How can a small protein grip a surface where greasy side chains lie among charges, hydroxyl groups and exposed backbone? Covering the nonpolar parts is favorable, but each polar group that loses its water needs a new partner. That is the problem posed by this site, made of helices and loops, on a DNA-binding MarR family transcriptional regulator from Brucellaceae. The structures and binding effects described here are computed, so take them as plausible estimates rather than measurements.

The target sequence is: MFSGKSYNPDSFGFLVYDISRLFSLERERKIVAAGLELTAFESRTLVHVARYQPARQVALAESMNIEAMTLSGYLDRLENRQLLRREPDPDDRRAKLIFLNESAVPVLDALKHIALETIAEVSRALPPEEWEKFMGNLMTIRAHLREINQENRKS

The starting design, a 94-residue minibinder, is: GLRRRYSSAFMVFYDAGMNFVRQLFRKGLNDKAEEAADLFFGLGYEYNLFIDDKFPDPDDDPDSDPEIEAEFEDLFGSLKSRAADVVRDILRRP

The predicted pose of the binder on its target:
């Protein structure tokens, strides 16, 4: 008896995993080619600050689901690079607000361009109308999976 | 809680791993960079499976659970050991 099964590399689960992996790999190549020297988490932190500034460090750590001390180390590195600054919160002197400096703008613009360029390359695999249908279907599937996960957590 | 603590520990490890990948790319060692990236993507996938299994409710993050703690130490030790082996092999090869 052979209860093992032919592994299907084109199953839905494997395709989703492989596409995510290959997309991430191409993004990494472009980041290096662009000369960006931030680590991945430094970049993620900078983008998060850009979206939510002005924000307290504690609130950022909570939204990123990491410990405040871990985030503080990354904020120290970014501040030492002059990409952000921390200033006292006028409404709570015990807290500091995090702001981007103007020197962060070209870095964030490069990250955005790399993301858009990678997506543009991938989308050329399909005619534009087919790509739009594919994206719509992906969003529908994501919504359905979110609903399934929510129902199962209530069990 | 434990989930937040594990996320912090894993994120630091993963960030160092992806920085290694980028350094290989900077040196023009593209095949080695891709091999290293595949490793860390897979390790991240294993980590996420563990987290989803042990912490299915994001609002329930206990500060202590000896069984989960032992399982995480086994998992994270394994992830680190496998990464070290592959990194060493990549650096040794011409």
């Amino acid at each position: 008896m052979f209860s093992g099964k032919s592994y299907n590399p084109d199953s839905f689960g494997f395709l989703v995993y492989d596409i995510s992996r290959l997309f991430s790999l191409e993004r990494e190549r472009k980041i290096v080619a662009a000369g960006l020297e931030l680590t991945a988490f430094e970049s993620r932190t900078l983008v998060h600050v850009a979206r939510y500034q002005p924000a307290r460090q504690v609130a950022l750590a909570e939204s990123m689901n990491i410990e405040a001390m871990t985030l503080s180390g990354y904020l120290d590195r970014l501040e030492n690079r002059q990409l952000l600054r921390r200033e006292p919160d006028p409404d709570d002197r015990r807290a500091k607000l995090i702001f981007l400096n103007e020197s962060a703008v070209p870095v964030l613009d490069a990250l955005k361009h790399i993301a858009l360029e990678t997506i543009a390359e991938v989308s050329r695999a399909l005619p534009p109308e087919e790509w739009e249908k594919f994206m719509g279907n992906l969003m529908t599937i994501r919504a359905h999976l979110r609903e399934i996960n929510q129902e199962n957590r209530k069990s | 809680g434990l989930r937040r603590r594990y996320s912090s520990a894993f994120m630091v490890f993963y960030d160092a791993g992806m920085n290694f990948v980028r350094q290989l790319f900077r040196k023009g060692l593209n095949d080695k960079a891709e091999e290293a990236a595949d490793l860390f993507f897979g390790l991240g996938y294993e980590y996420n499976l563990f987290i989803d299994d042990k912490f299915p409710d994001p609002d329930d993050d206990p500060d202590s659970d000896p069984e989960i703690e032992a399982e995480f130490e086994d998992l994270f030790g394994s992830l680190k050991s496998r990464a070290a082996d592959v990194v060493r092999d990549i650096l040794r090869r011409p």

The binder's first helix runs from the target loop around E67, past T39 and Y74, to V32. Its second helix lies along the target from Y17 to R29. Each candidate is made from the current lead, initially this design, and compared with it.

What happens when F41W enlarges a ring on the binder's second helix? The substitution is predicted to be advantageous. Phenylalanine rests against target R21, S24 and L25, whereas tryptophan keeps R21 and S24, leaves L25, and reaches Y17 and S20. Binder M11 also gains contact with target I66 and Y74, though binder R4 and D15 lose some packing. The ring's new reach may explain the gain, and W41 enters the current lead.

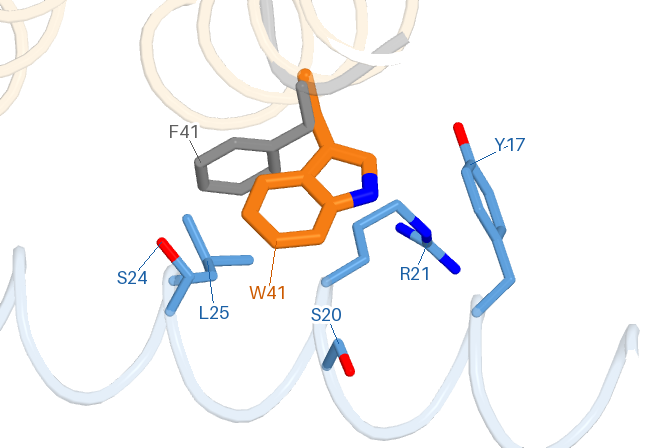
Binder F41W beside target Y17, S20, R21, S24 and L25, with the old side chain gray, the new one orange and target residues blue. Here and below, any dashes link polar atoms that lie close in one sampled model; some don't hold up in repeat predictions, and the text doesn't count them.

How does Y14W + D15F + R26G fare on the first helix? It is predicted to be damaging. Binder D15 hydrogen-bonds to target T39 and Y74 and to the backbone of A40 and F41. Phenylalanine lies against target A40, F41 and R44 but cannot make those bonds. Glycine gives up R26's bond to the target L36 backbone, and W14 finds no lasting partner. Lost hydrogen bonds are a likely cause, though no substitution is isolated.

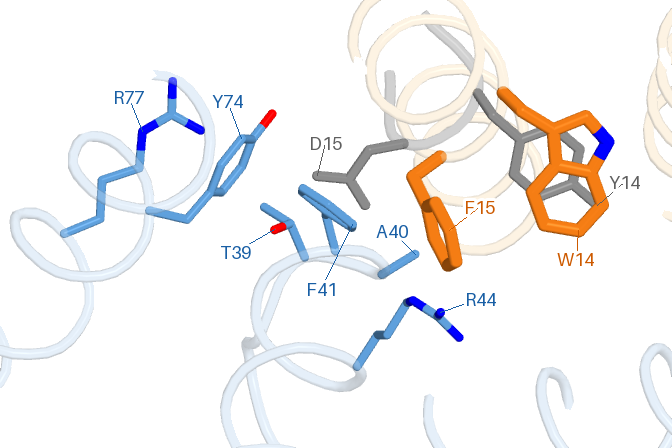
Binder D15F and Y14W near target T39, A40, F41, R44 and Y74.

What would you expect from V12I + R22Y? This pair is predicted to be severely damaging. Binder R22 forms a salt bridge with target E28 and a hydrogen bond to the L38 backbone. Tyrosine still touches E28, I31 and V32 but makes neither polar link, and binder R26 swings from target L36 to E37. Binder I12 merely settles against target T70, so suspicion falls on position 22.

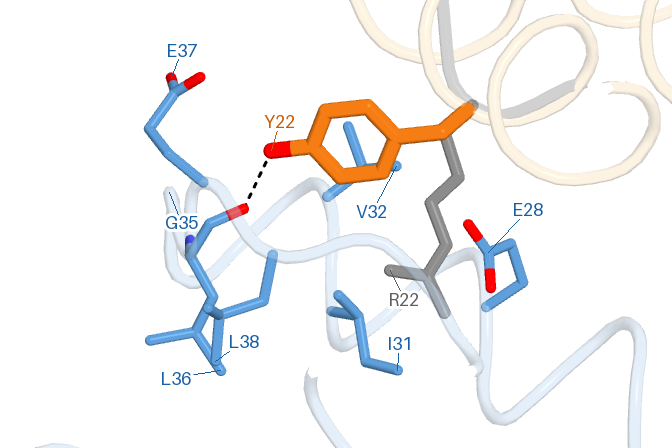
Binder R22Y among target E28, I31, V32 and L38.

And if the substitutions are M11R + D15H? The prediction is that they are highly damaging. The binder can no longer be placed reliably, so its new contacts are unknown. Binder M11 sits among target F41, I66 and Y74, and putting a charge there while disturbing D15's hydrogen bonds plausibly upsets the whole patch.

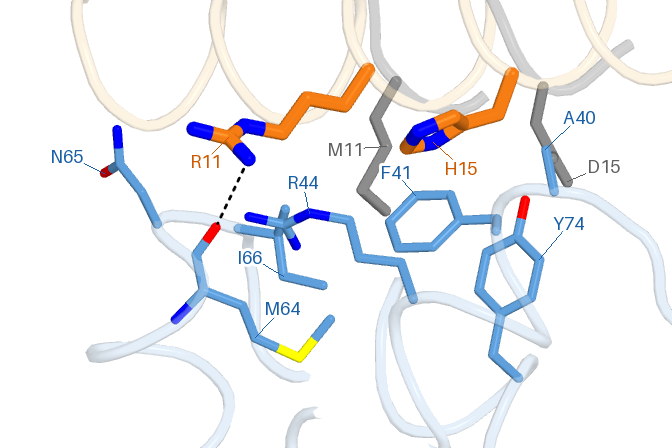
Binder M11R and D15H with target A40, F41, I66 and Y74.

Where does R3L + N30S + Y45V leave us? This candidate is predicted to be damaging. Binder R3 and N30 only graze target N65 and R29, respectively, and their replacements hold no steady contact. Valine at 45 still meets target Y17, as tyrosine does. These small differences do not clearly explain the result.

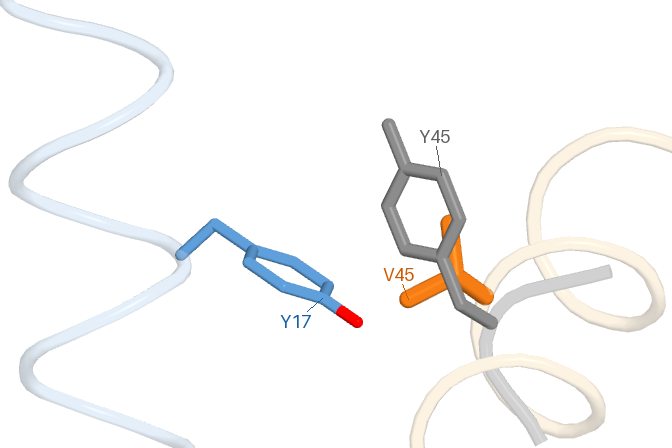
Binder Y45V next to target Y17.

What about S7L + D15M + R26M? Together they are predicted to be strongly damaging, and no dependable bound arrangement emerges. Each original side chain hydrogen-bonds to target backbone: S7 at N65, D15 at A40 and F41, and R26 at L36. Nonpolar replacements would presumably leave those groups without partners.

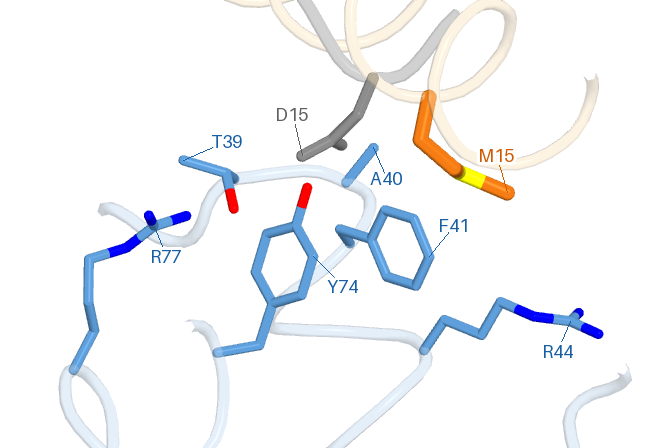
Binder D15M near target T39, A40, F41 and Y74.

What does S8L do by itself? It is predicted to be very damaging, leaving the binder's position uncertain. Binder S8 tucks against target E67 and T70 and hydrogen-bonds to the E67 backbone. Leucine has no hydroxyl and may be too bulky for so close an approach.

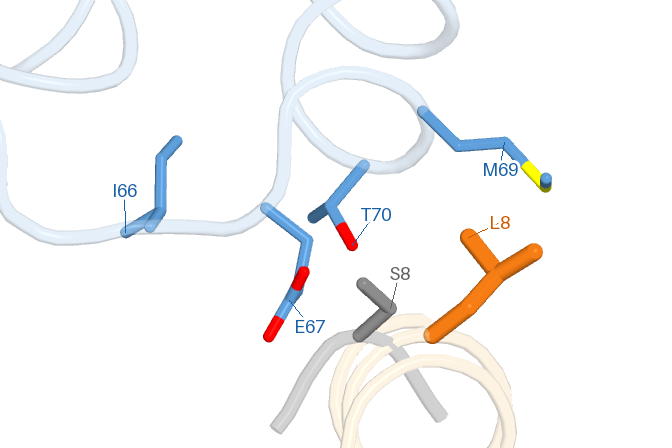
Binder S8L beside target I66, E67, M69 and T70.

How would you rank R22H + Y45A? The pair is predicted to be tolerated, about level with the current lead, and is not carried forward. Histidine replaces the salt bridge to target E28 with a hydrogen bond and still touches V32, although the binder's bonds to the L36 and L38 backbone disappear. Alanine keeps contact with target Y17. This suggests that a polar partner for E28 matters more than a large ring at binder position 45.

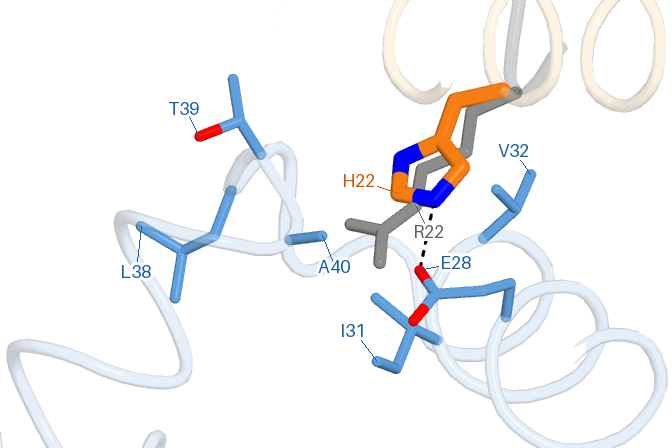
Binder R22H with target E28, I31, V32 and L38.

What follows when N30E adds a negative charge? The substitution is predicted to be tolerated, with no clear change, so the current lead stands. Asparagine only brushes target R29, while glutamate forms a salt bridge with it. The attraction may do little more than repay the cost of drawing both charges from water.

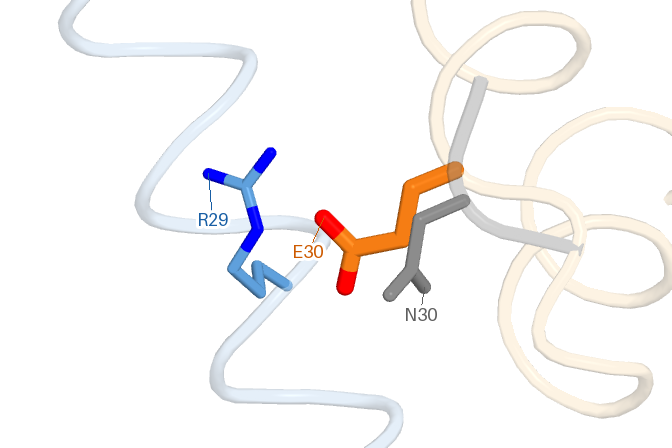
Binder N30E next to target R29.

Does Y14F + N19S shift the balance? It is predicted to be tolerated, leaving things essentially even, and is not kept. Binder position 14 loses its faint touch on target F41, and serine makes less contact with target T39 than asparagine does. Elsewhere, binder R4 and Y45 pick up target N65 and F2, respectively. Neither replaced side chain appears essential.

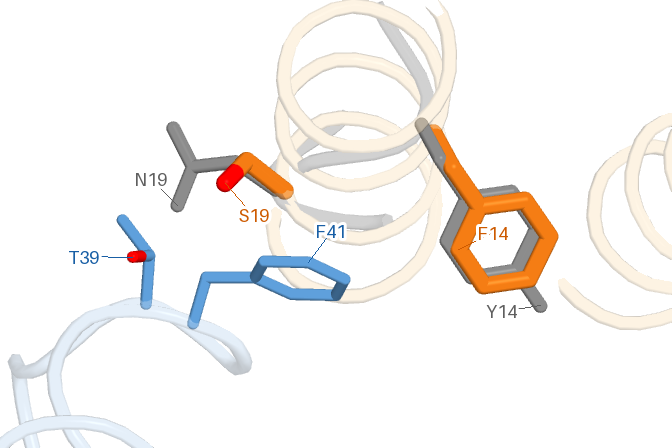
Binder N19S and Y14F near target T39 and F41.

What does R22Y do without V12I? Alone, it is predicted to be severely damaging. Tyrosine lies on target I31 and V32 and bonds to the E37 backbone, but the E28 salt bridge and L38 backbone bond are gone. Binder R26 again trades target L36 for E37. Since the histidine candidate also loses the backbone bonds yet holds level, the likelier problem is a bulky ring that leaves E28 unpaired.

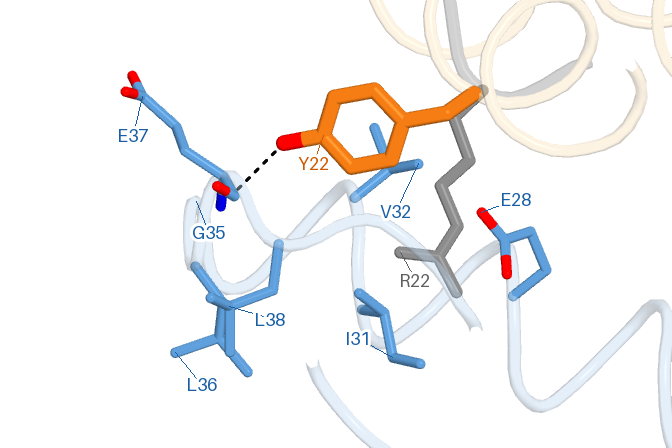
Binder R22Y beside target E28, I31, V32 and E37.

How much difference does the extra methylene of D15E make? It is predicted to be highly damaging. Glutamate still hydrogen-bonds to target T39 and Y74 and even adds a salt bridge to R77, but it loses the bonds to the A40 and F41 backbone. Binder M11 and R26 also lose contacts. Backbone groups have little freedom to follow a longer side chain, so aspartate's exact reach seems to matter here.

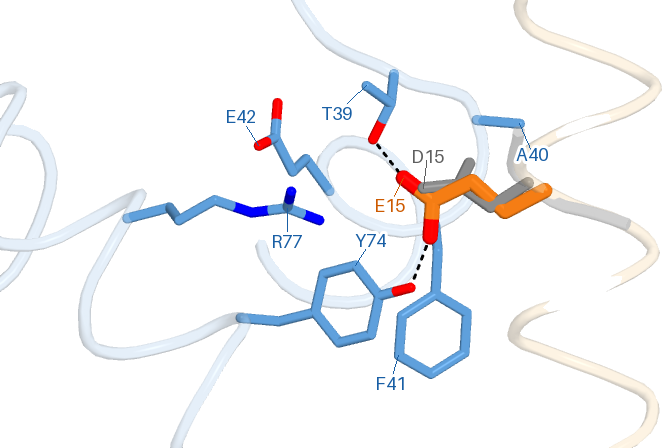
Binder D15E among target T39, A40, F41, Y74 and R77.

What of the combination R3V + D15E + F25V? This is predicted to be strongly damaging, with no trustworthy placement of the binder. D15E could account for much of that. Shrinking binder F25, which covers target L25, R29 and V32, may add to it, but its share and that of R3V cannot be separated.

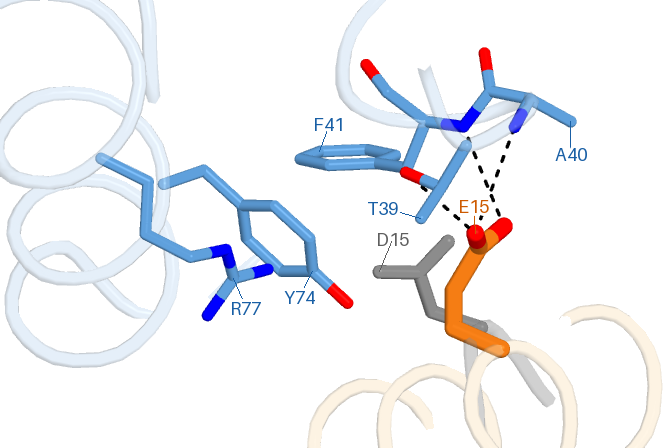
Binder D15E with target T39, A40, F41, Y74 and R77.

Which way does N19H + D38S + G42S move the design? The candidate is predicted to be damaging. Binder D38's salt bridge to target R21 becomes a serine hydrogen bond, H19 only skims target T39, and S42 barely reaches target M1 and Y17. Binder M11 also slips away from target I66 and Y74. The lost charge pair is one reasonable explanation among several.

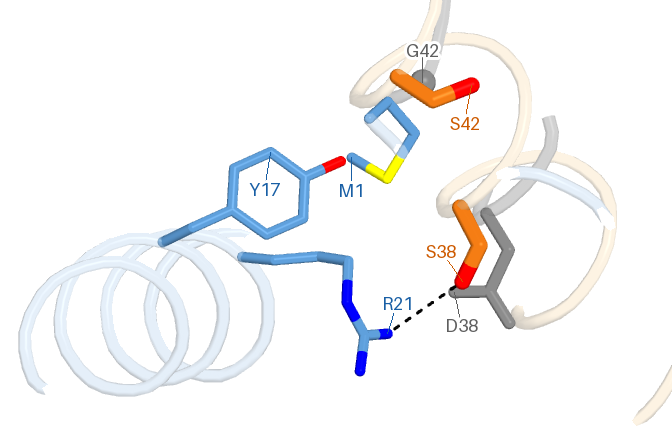
Binder D38S and G42S near target M1, Y17 and R21.

What is your guess for S7N + M11V? The pair is predicted to be advantageous. Asparagine preserves serine's hydrogen bond to the target N65 backbone. Valine keeps methionine's contact with target F41 and Y74 but not I66, while binder R4 regains packing against N65. A shorter, less flexible side chain may seat the helix more easily, but the contacts do not settle the cause. Both substitutions join the current lead.

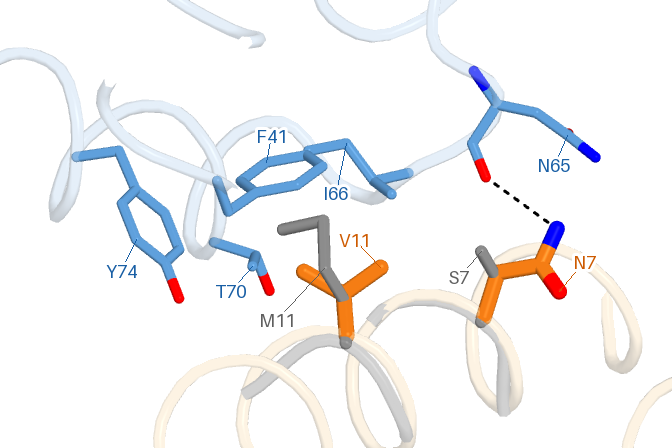
Binder M11V and S7N beside target F41, N65, I66 and Y74.

How does the design respond to N30E + A37H + W41F? This set is predicted to be advantageous. Where alanine scarcely reaches target L25, histidine fits against R21, S24 and L25 and hydrogen-bonds to S24 and the L25 backbone. Binder E30 pairs with target R29, and phenylalanine now covers Y17, S20, R21 and S24 just as tryptophan does. Histidine is a plausible contributor, though not isolated, and all three substitutions are carried forward.

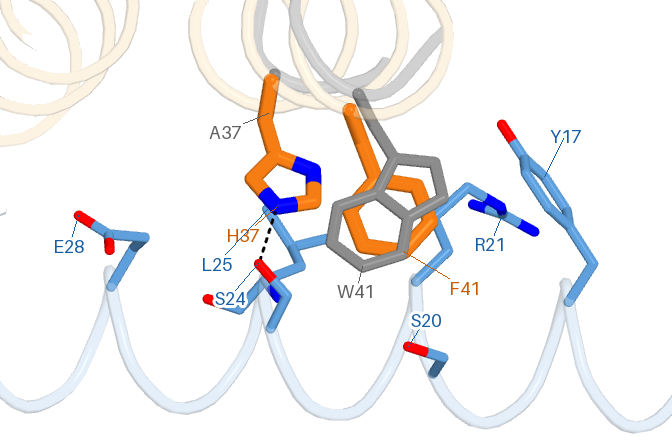
Binder W41F and A37H along target Y17, S20, R21, S24 and L25.

What if H37A + F41W is applied while binder E30 stays? That is predicted to be damaging. Alanine gives up histidine's packing and hydrogen bonds, and tryptophan reaches no target residue that phenylalanine misses. The current lead therefore keeps H37 and F41, a pairing that seems to supply something E30 alone does not.

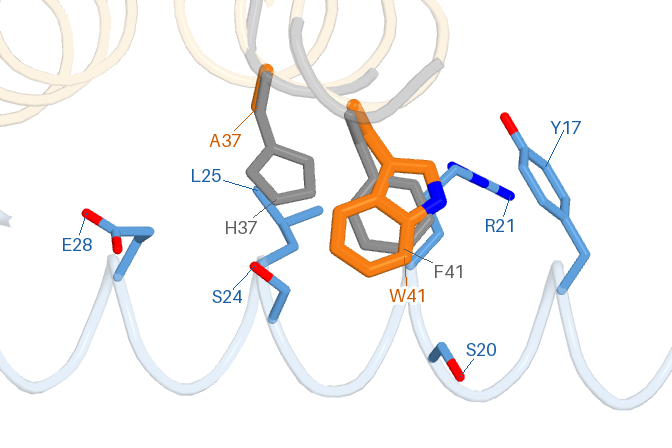
Binder F41W and H37A near target Y17, S20, R21, S24 and L25.

Where would you place F25L + F41H? It is predicted to be tolerated, roughly matching the current lead without replacing it. Leucine keeps contact with target R29 and V32 and exchanges target L25 for E28. Histidine stays against target Y17, S20 and R21, losing S24 but hydrogen-bonding to S20. Both positions apparently allow some variety if the surface stays covered.

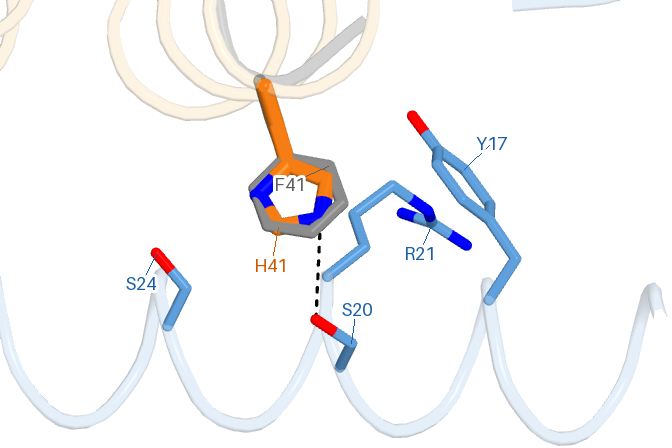
Binder F41H beside target Y17, S20, R21 and S24.

The best design overall carries S7N + M11V + N30E + A37H, with position 41 back at phenylalanine. It is predicted to bind far better than the starting design, and its interface is modelled with confidence.

Its sequence is: GLRRRYNSAFVVFYDAGMNFVRQLFRKGLEDKAEEAHDLFFGLGYEYNLFIDDKFPDPDDDPDSDPEIEAEFEDLFGSLKSRAADVVRDILRRP

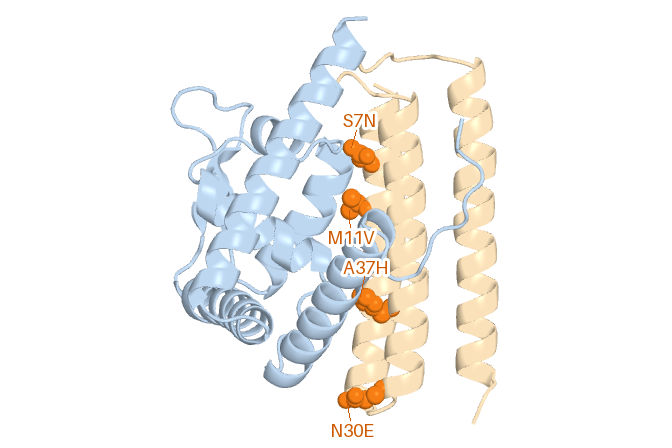
The whole final complex, with the target pale blue, the binder pale orange and side chains that differ from the start as orange spheres.

So what does this target want from a binder? On the binder's first helix, the predictions favor polar side chains of the right size: a small serine at 8 for the target E67 backbone, aspartate at 15 for target T39, Y74 and the A40 and F41 backbone, and arginine or perhaps histidine at 22 for target E28. Around these, they favor a hydrogen-bonding residue at 7 for the target N65 backbone, and nonpolar cover from 11 over target F41 and from 25 over target V32.

On the second helix, the predictions favor histidine at 37 together with a ring at 41, spanning the target from Y17 to L25, and probably an acid at 38 opposite target R21. Binder positions 14, 19, 30 and 45 appear more forgiving. The predictions argue against leucine at 8, tyrosine at 22, and every replacement tried for D15, even glutamate. They also caution against trading backbone hydrogen bonds for nonpolar bulk, or counting on an extra salt bridge alone to improve a design.